# Tuning a minibinder against a Shewanella acyl-CoA thioesterase

Target, an acyl-CoA thioesterase from Shewanella: MDDFKQRYPDACYIKVTWGDMDALQHVNNVAYFRYFEDARIEFFNRDFPLTEMYKCGIGPVISENHASYRKPVVYPDTLLVGISSSHIGEDRFTLHYEVFSTQQQCITTTGSSVAVMFDFNQGQKTAIPADLRAILQRLQQ

Starting binder, 68 residues: DDDHFPPEVLAEFRAGNLAPELTRRGNRYTVLSELRRGGRVYRHTVTTHYLPDETRVSERFEVTPDNQ

The two are predicted to dock like this:
Amino acid sequence: MDDFKQRYPDACYIKVTWGDMDALQHVNNVAYFRYFEDARIEFFNRDFPLTEMYKCGIGPVISENHASYRKPVVYPDTLLVGISSSHIGEDRFTLHYEVFSTQQQCITTTGSSVAVMFDFNQGQKTAIPADLRAILQRLQQ
Amino acid sequence: DDDHFPPEVLAEFRAGNLAPELTRRGNRYTVLSELRRGGRVYRHTVTTHYLPDETRVSERFEVTPDNQ
Repeated sequence: MDDFKQRYPDACYIKVTWGDMDALQHVNNVAYFRYFEDARIEFFNRDFPLTEMYKCGIGPVISENHASYRKPVVYPDTLLVGISSSHIGEDRFTLHYEVFSTQQQCITTTGSSVAVMFDFNQGQKTAIPADLRAILQRLQQ
Repeated sequence: DDDHFPPEVLAEFRAGNLAPELTRRGNRYTVLSELRRGGRVYRHTVTTHYLPDETRVSERFEVTPDNQ
């Protein structure tokens, strides 16, 4: 855990709830994408008014999500989610996630999201705002 | 060609009332959900691939013109 926190000092804490379990008593496969969403919203709101931008009709829209895991996550657990970025274009970028399970004391899950900046008022793609671009560039690995 | 799902469309996919199609190719399972609205086709695809030591899950949101 200390090594993970050193690599991701800004990692987000995500609580696994009982409702996330499927019939096999493991986190449902698509629930990992909700963990990624919760983490990125919390992370970016720290230094960029992402939630306020969504209320104004501008924000990243996810076109693809990917997750890979060797050990399923099980309730109860608290997850640390570390975020990095790549492929920062004019109107799109990729986020990468590493998920550390505090119950299992290891990285259980990796993943990615492809995000496209969208203006919902005009119904079209739009450029990454300069403030957000600067944050994404600092996260680039 | 547009990755955008409006909130009302997303709500319909989250409600799970779209009668998804399941297909299987070996250890790879694909669940496709589709909604036709306003001259557009909204497709949500979830693919799960079970490997010996790893499970991979992917999700794609696609919007195309409803050409018929």

The site centered on a target strand running from V61 to Y69. Nearby lay helical N29, V30 and F33, loop residues R70 and F120, and strand residues including R92, V116, F118 and K125. The starting binder paired its strand 4 with the site, through backbone hydrogen bonds from T55, V57, E59 and F61 to target Y69, A67, N65 and S63, respectively. Its N-terminal loop rested against target S63, F118 and F120.

All structures and outcomes here came from computed predictions of the interface, and no affinity was measured. Each design added swaps to the baseline, the best binder up to that point, and was compared with it.

## Along the paired strand

Design 1, D53W/E54H/F61W, was disfavored by the calculation. Binder E54 had formed a hydrogen bond with target S68 and a salt bridge with R70, whereas histidine only packed against R70. W53 grazed that arginine, as the aspartate had, and W61 kept its backbone bond to target S63 while adding some packing. Removing two acids near a positive charge may have been costly, but the bulky tryptophans could also have been responsible.

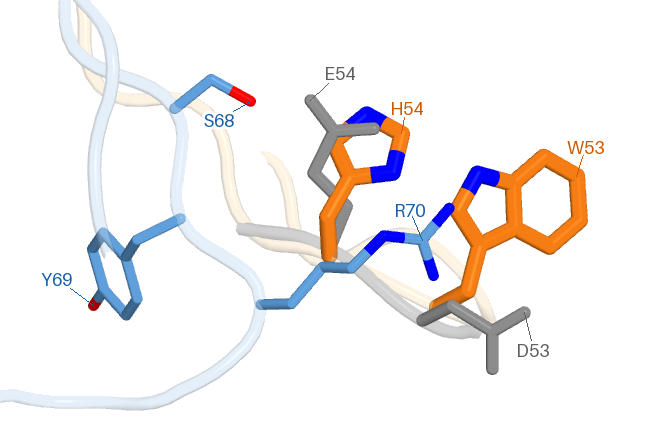
E54H and D53W near target S68, Y69 and R70, with old side chains in gray, new ones in orange and target residues in blue. In every panel, a dashed line is a polar contact in that particular model; the text follows the consensus of the predictions, so the two can differ.

With V41I/T55I/R56Q in design 2, predicted binding was essentially unchanged. Isoleucine, β-branched like threonine, preserved position 55's backbone bond and packing with target Y69, suggesting that the hydroxyl was dispensable. Position 56 still only brushed target A67 and S68, and position 41 made no lasting contact. Elsewhere, binder D3 and H4 lost their packing while P7 and E8 gained some.

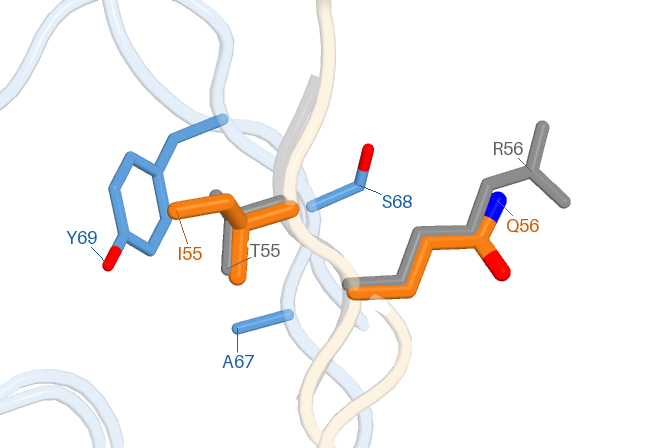
T55I and R56Q beside target A67, S68 and Y69.

Design 3 introduced V57I/S58Q/E59Q and was neutral in the model. The larger I57 added packing against target A67 and Y69 to valine's contacts with N29 and F33. Binder Q58 reached target E64 and H66 with hydrogen bonds. Q59 kept the hydrogen bonds to target N65 and the packing on F33, so a negative charge seemed unnecessary there. The extra contacts brought no net advantage, and the starting binder remained the baseline.

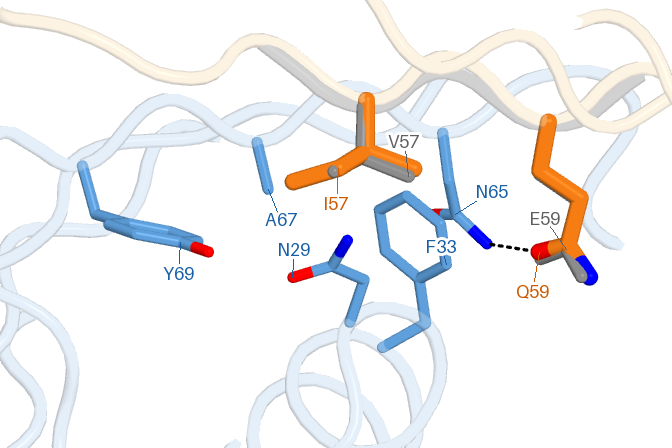
V57I and E59Q with target N29, F33, N65, A67 and Y69.

## The N-terminal loop and outlying positions

Predicted binding was improved in design 4, H4Y/P6L/L22R. Binder H4 had packed against target F118 and F120. Tyrosine instead lay against V61, V116, F118 and K125 and formed a hydrogen bond with R92. A larger ring with a polar tip plausibly suited this hydrophobic patch edged by basic residues. Binder L6 lightly touched target F118 and F120, P7 now packed on F120, and R22 stayed clear of the interface. Y4 was the likeliest contributor, though it was not tested alone. All three swaps entered the baseline.

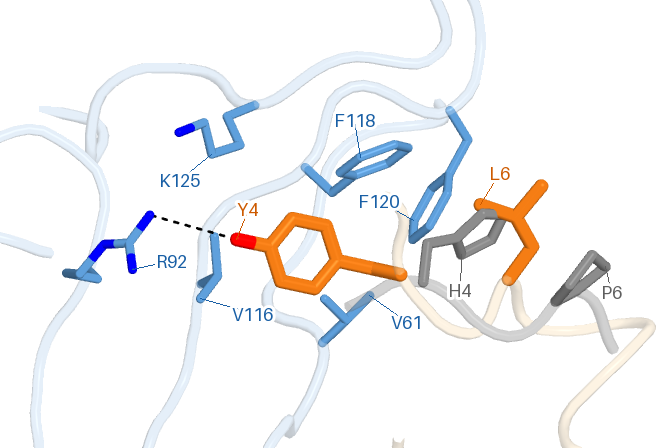
H4Y and P6L among target V61, R92, V116, F118, F120 and K125.

Design 5, F5V/R40Y/H49E, was expected to hurt binding. Position 5 barely reached target V61 with either side chain, and positions 40 and 49 had no steady contact before or after. Binder D3 gained a salt bridge with target R92, but Y4 lost its packing on target V61, and binder V46 and T48 let go of target V30 and N29. The effect seemed indirect and could not be assigned to one swap.

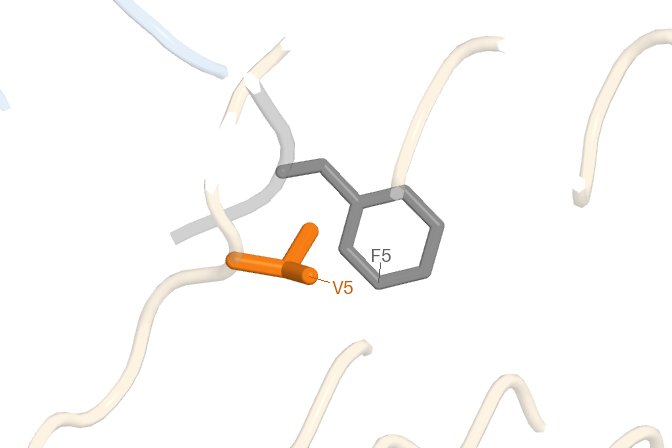
F5V, with no target residue near enough to draw.

D2H/V46T/R60A, design 6, left predicted binding about where it was. Position 2 remained at the fringe of target K125, and T46 packed on target V30 like the similarly shaped valine. A60 gave up the arginine's packing against target E64 and only grazed S63, suggesting that a long basic side chain was optional at that position.

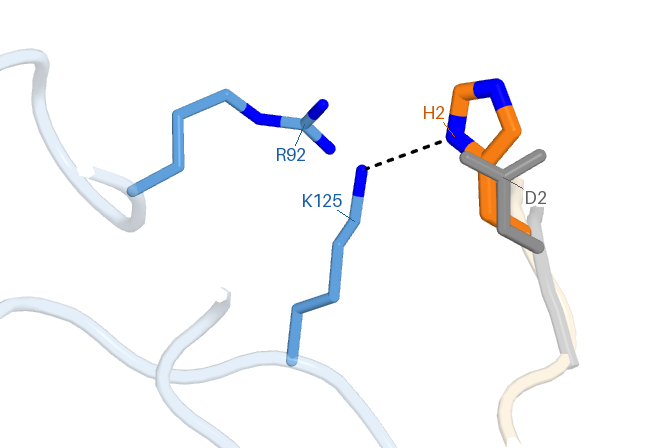
D2H near target R92 and K125.

The calculation was similarly indifferent to design 7, L18G/T47V/E62S. None of these positions held a steady target contact in either form. Binder Y4 lost its packing on target V116 and K125, and binder V46 its packing on target V30, without an evident penalty. The baseline was still design 4.

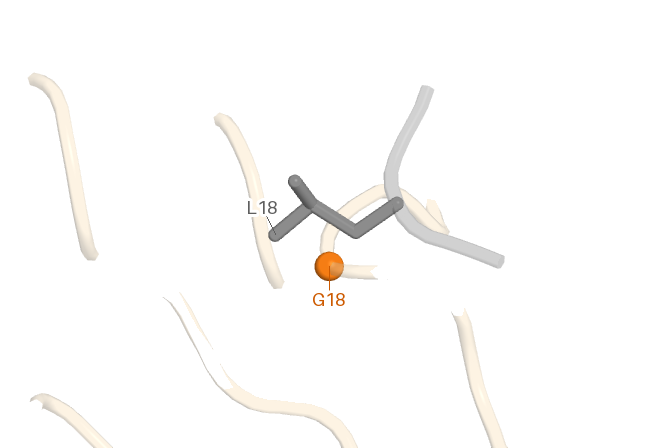
L18G, with the earlier binder laid onto the new pose and no target residue within drawing range.

## The strand's flanks and the binder's body

Design 8, T55V/V57F/F61N, was less likely to bind, by the model. V55 reproduced threonine's contacts with target Y69. F57 kept valine's contacts and spread onto target Y32, A67 and Y69, while N61 added a hydrogen bond to the backbone of target I62. However, binder V46 and T48 lost touch with target V30 and N29. The ring at 57 may have crowded the neighboring helix, or the binder may have missed its phenylalanine at 61. In either case, more contacts did not make a better prediction.

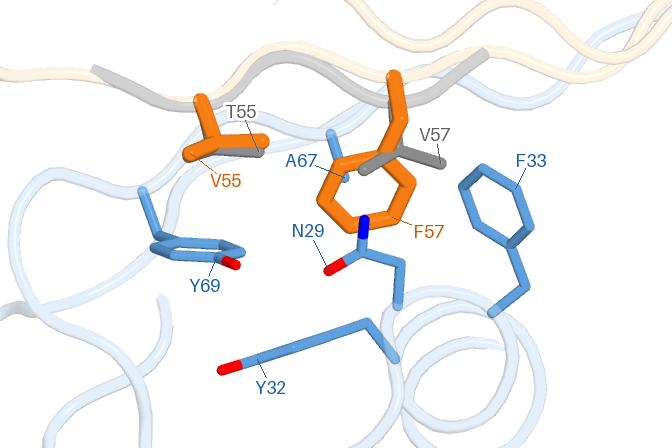
V57F and T55V against target N29, Y32, F33, A67 and Y69.

In design 9, F5V/L18G/R37A was predicted to be beneficial. Where F5 had grazed target V61, V5 formed a backbone hydrogen bond with target I62. Binder D3 gained backbone and side-chain hydrogen bonds to target S63 and a salt bridge with R92. Positions 18 and 37 stayed out of contact.

The N-terminal loop appeared to have settled more closely against the target strand. Yet F5V had also been in the disfavored design 5, and L18G in the neutral design 7, so the gain could have come from R37A or from the combination. These swaps joined the baseline together.

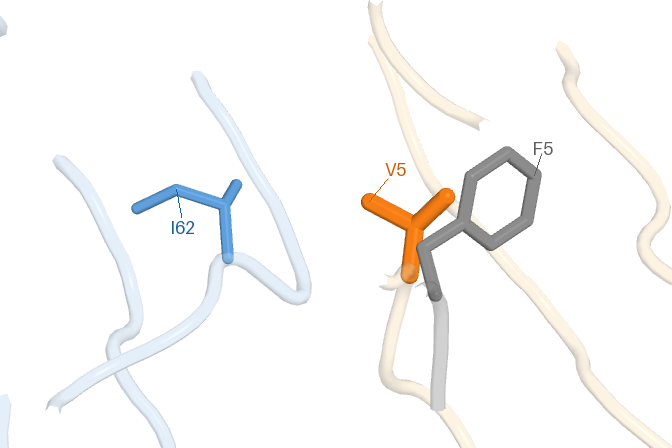
F5V next to target I62.

Design 10 carried P20A/E34T/T64S and had no appreciable effect on predicted binding. All three positions lacked steady target contacts before and after. Binder E54 picked up a salt bridge with target R70, which apparently counted for little.

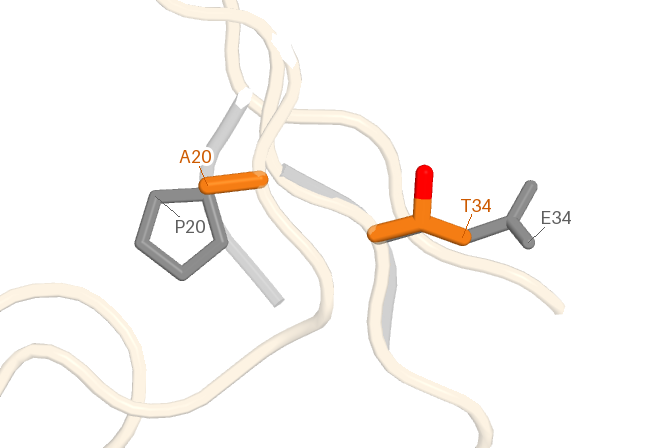
P20A and E34T, with no target residue close enough to show.

## The loop and strand 4 together

Design 11, Y4Q/D53S/E54V, was strongly disfavored by the calculation. Binder Y4 had packed on target V61 and F118, whereas glutamine touched V116 and F118. Neighboring D3 lost its hydrogen bonds to target S63 and its salt bridge with R92. At the other end, S53 still grazed target R70, and V54 traded the hydrogen bond to S68 for packing along S68, Y69 and R70. One reading was that the tyrosine had helped hold the loop in place, although the other swaps could have contributed.

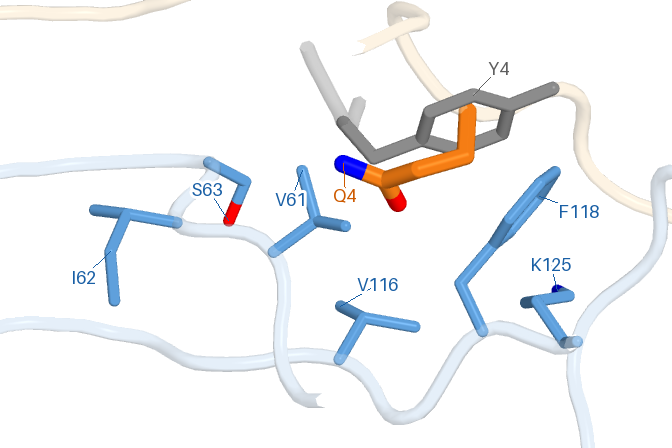
Y4Q amid target V61, I62, S63, V116, F118 and K125.

Predicted binding was sharply reduced by D3E/T23R/R56N in design 12. Glutamate kept position 3's salt bridge with target R92 but lost the hydrogen bonds and packing with S63. Its extra methylene probably made it too long to serve both partners, so matching the charge was not enough. Binder N56 gained a hydrogen bond to target S68 as E54 lost its own, and R23 made no steady contact.

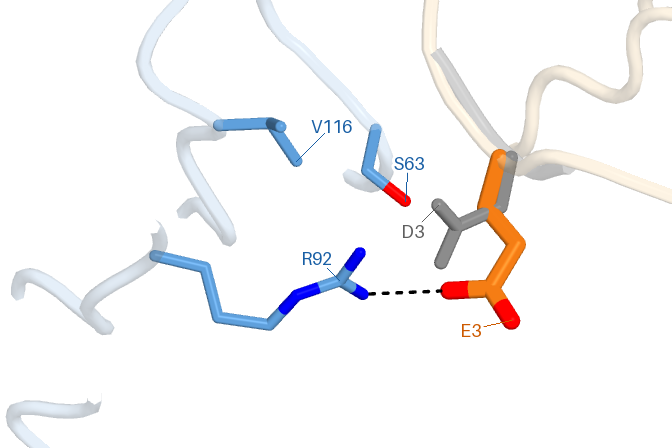
D3E with target S63, R92 and V116.

Design 13, Y4F/R56I/E59M, was far less likely to bind, by the model. It yielded no reliable pose, so its new contacts could not be read. Chemically, F4 lacked the tyrosine's hydroxyl, and M59 lacked the carboxylate that had hydrogen-bonded to target N65. I56 replaced a residue that had hardly touched the target. Which change mattered remained unresolved.

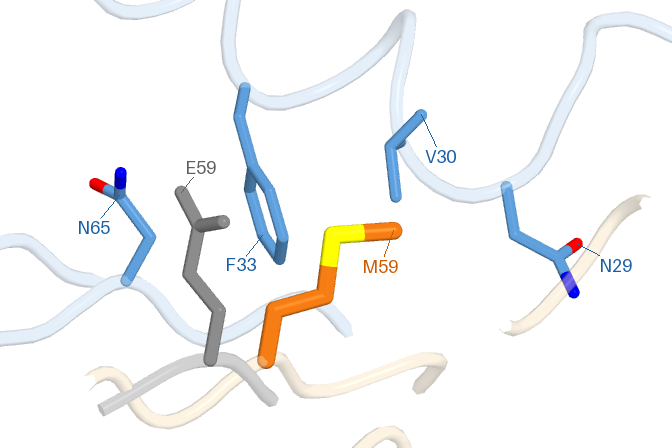
E59M, with the variant laid onto the earlier design's pose, near target N29, V30, F33 and N65.

D53P/E54M/T55I made design 14, which was predicted to be neutral. P53 packed on target R70, and I55 again preserved the contacts with target Y69. M54 gave up the hydrogen bond to target S68 and lay along S68, Y69 and R70. Neither acid was therefore essential in the model, which made lost charge alone a weak explanation for designs 1 and 11. A long, flexible side chain may have been enough at 54.

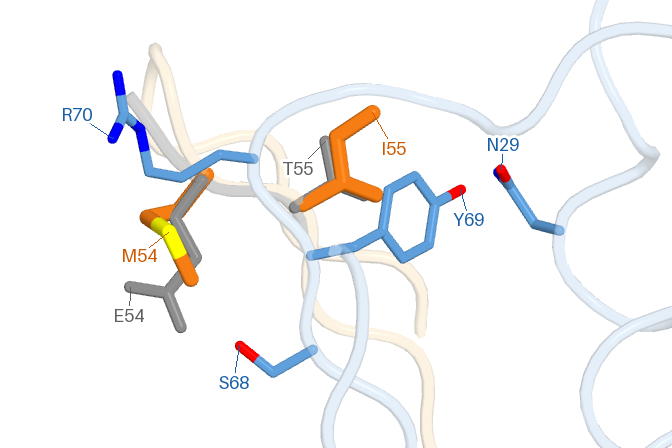
T55I and E54M beside target N29, S68, Y69 and R70.

Design 15, E54D/R56Q/R60K, was expected to hurt binding severely. The complex could not be placed with confidence, leaving no contacts to explain the result. In the baseline, binder E54 had touched target S68 and R70, and binder R60 had formed a salt bridge with target E64. Since R56Q and R60A had appeared in neutral designs, the shortened side chain at 54 was a reasonable suspect, but those designs had used earlier baselines.

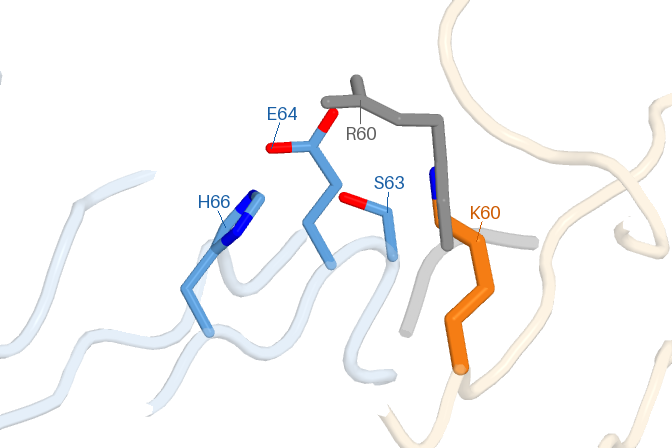
R60K near target S63, E64 and H66.

The calculation heavily disfavored design 16, Y4D/R14E/E59R. D4 left target V61 and F118 and barely reached K125. Binder D2 lost its salt bridge with that lysine, and D3 its hydrogen bonds to target S63. R59 kept the backbone bond to target N65 and the packing on F33, but exchanged its side-chain bond to N65 for one to the backbone of I62. E14 lost the arginine's faint contact with target F33 and N65. Disruption of the loop was again plausible, though both charge reversals could have added to the damage.

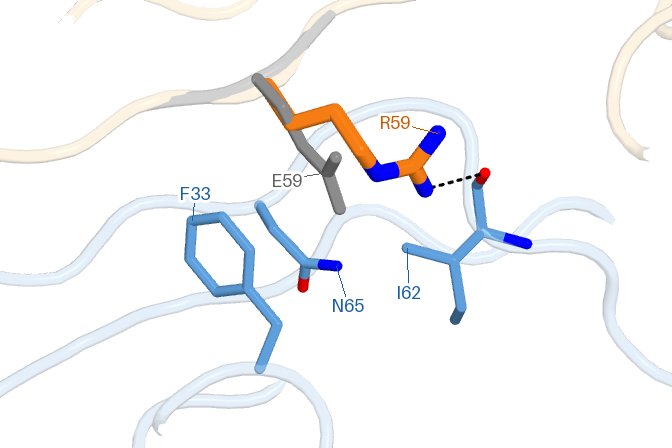
E59R with target F33, I62 and N65.

## The resulting complex

The best binder overall was design 9, carrying H4Y/F5V/P6L/L18G/L22R/R37A. Its predicted binding was much improved over the start, and its interface was modelled with confidence.

Final sequence: DDDYVLPEVLAEFRAGNGAPERTRRGNRYTVLSELRAGGRVYRHTVTTHYLPDETRVSERFEVTPDNQ

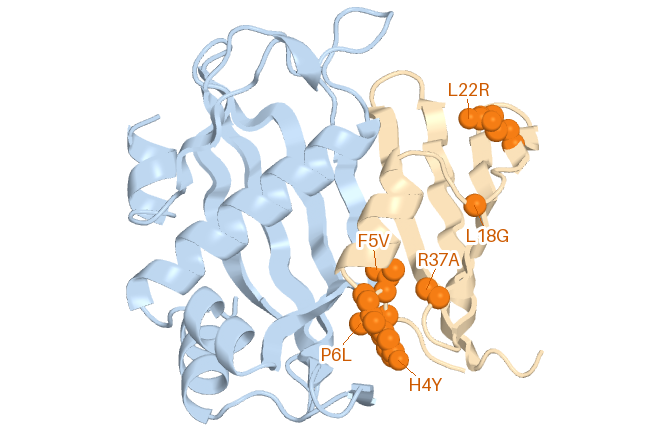
The whole final complex, with the target in pale blue, the binder in pale orange and side chains that differ from the start as orange spheres.

## What this target wants

The predictions favored a binder strand paired with target S63 through Y69, using the backbones of positions 55, 57, 59 and 61. The side chains that fitted were threonine or isoleucine at 55, valine or isoleucine at 57 against target N29 and F33, and glutamate or glutamine at 59 for hydrogen bonding to target N65. Position 54 accepted long, flexible glutamate or methionine near target R70. Both replacements of binder F61 occurred in disfavored designs.

The predicted gains coincided with new contacts in the N-terminal loop. There the model favored aspartate at 3 between target S63 and R92, tyrosine at 4 on target V61 and F118, and valine at 5 with its backbone bonded to target I62. Binder L6 and P7 supplied nonpolar packing around target F120.

The predictions argued against lengthening D3, replacing Y4, shortening E54, placing a ring at 57, or putting methionine or arginine at 59. Because every swap was tested alongside others, these remained inferences from combinations.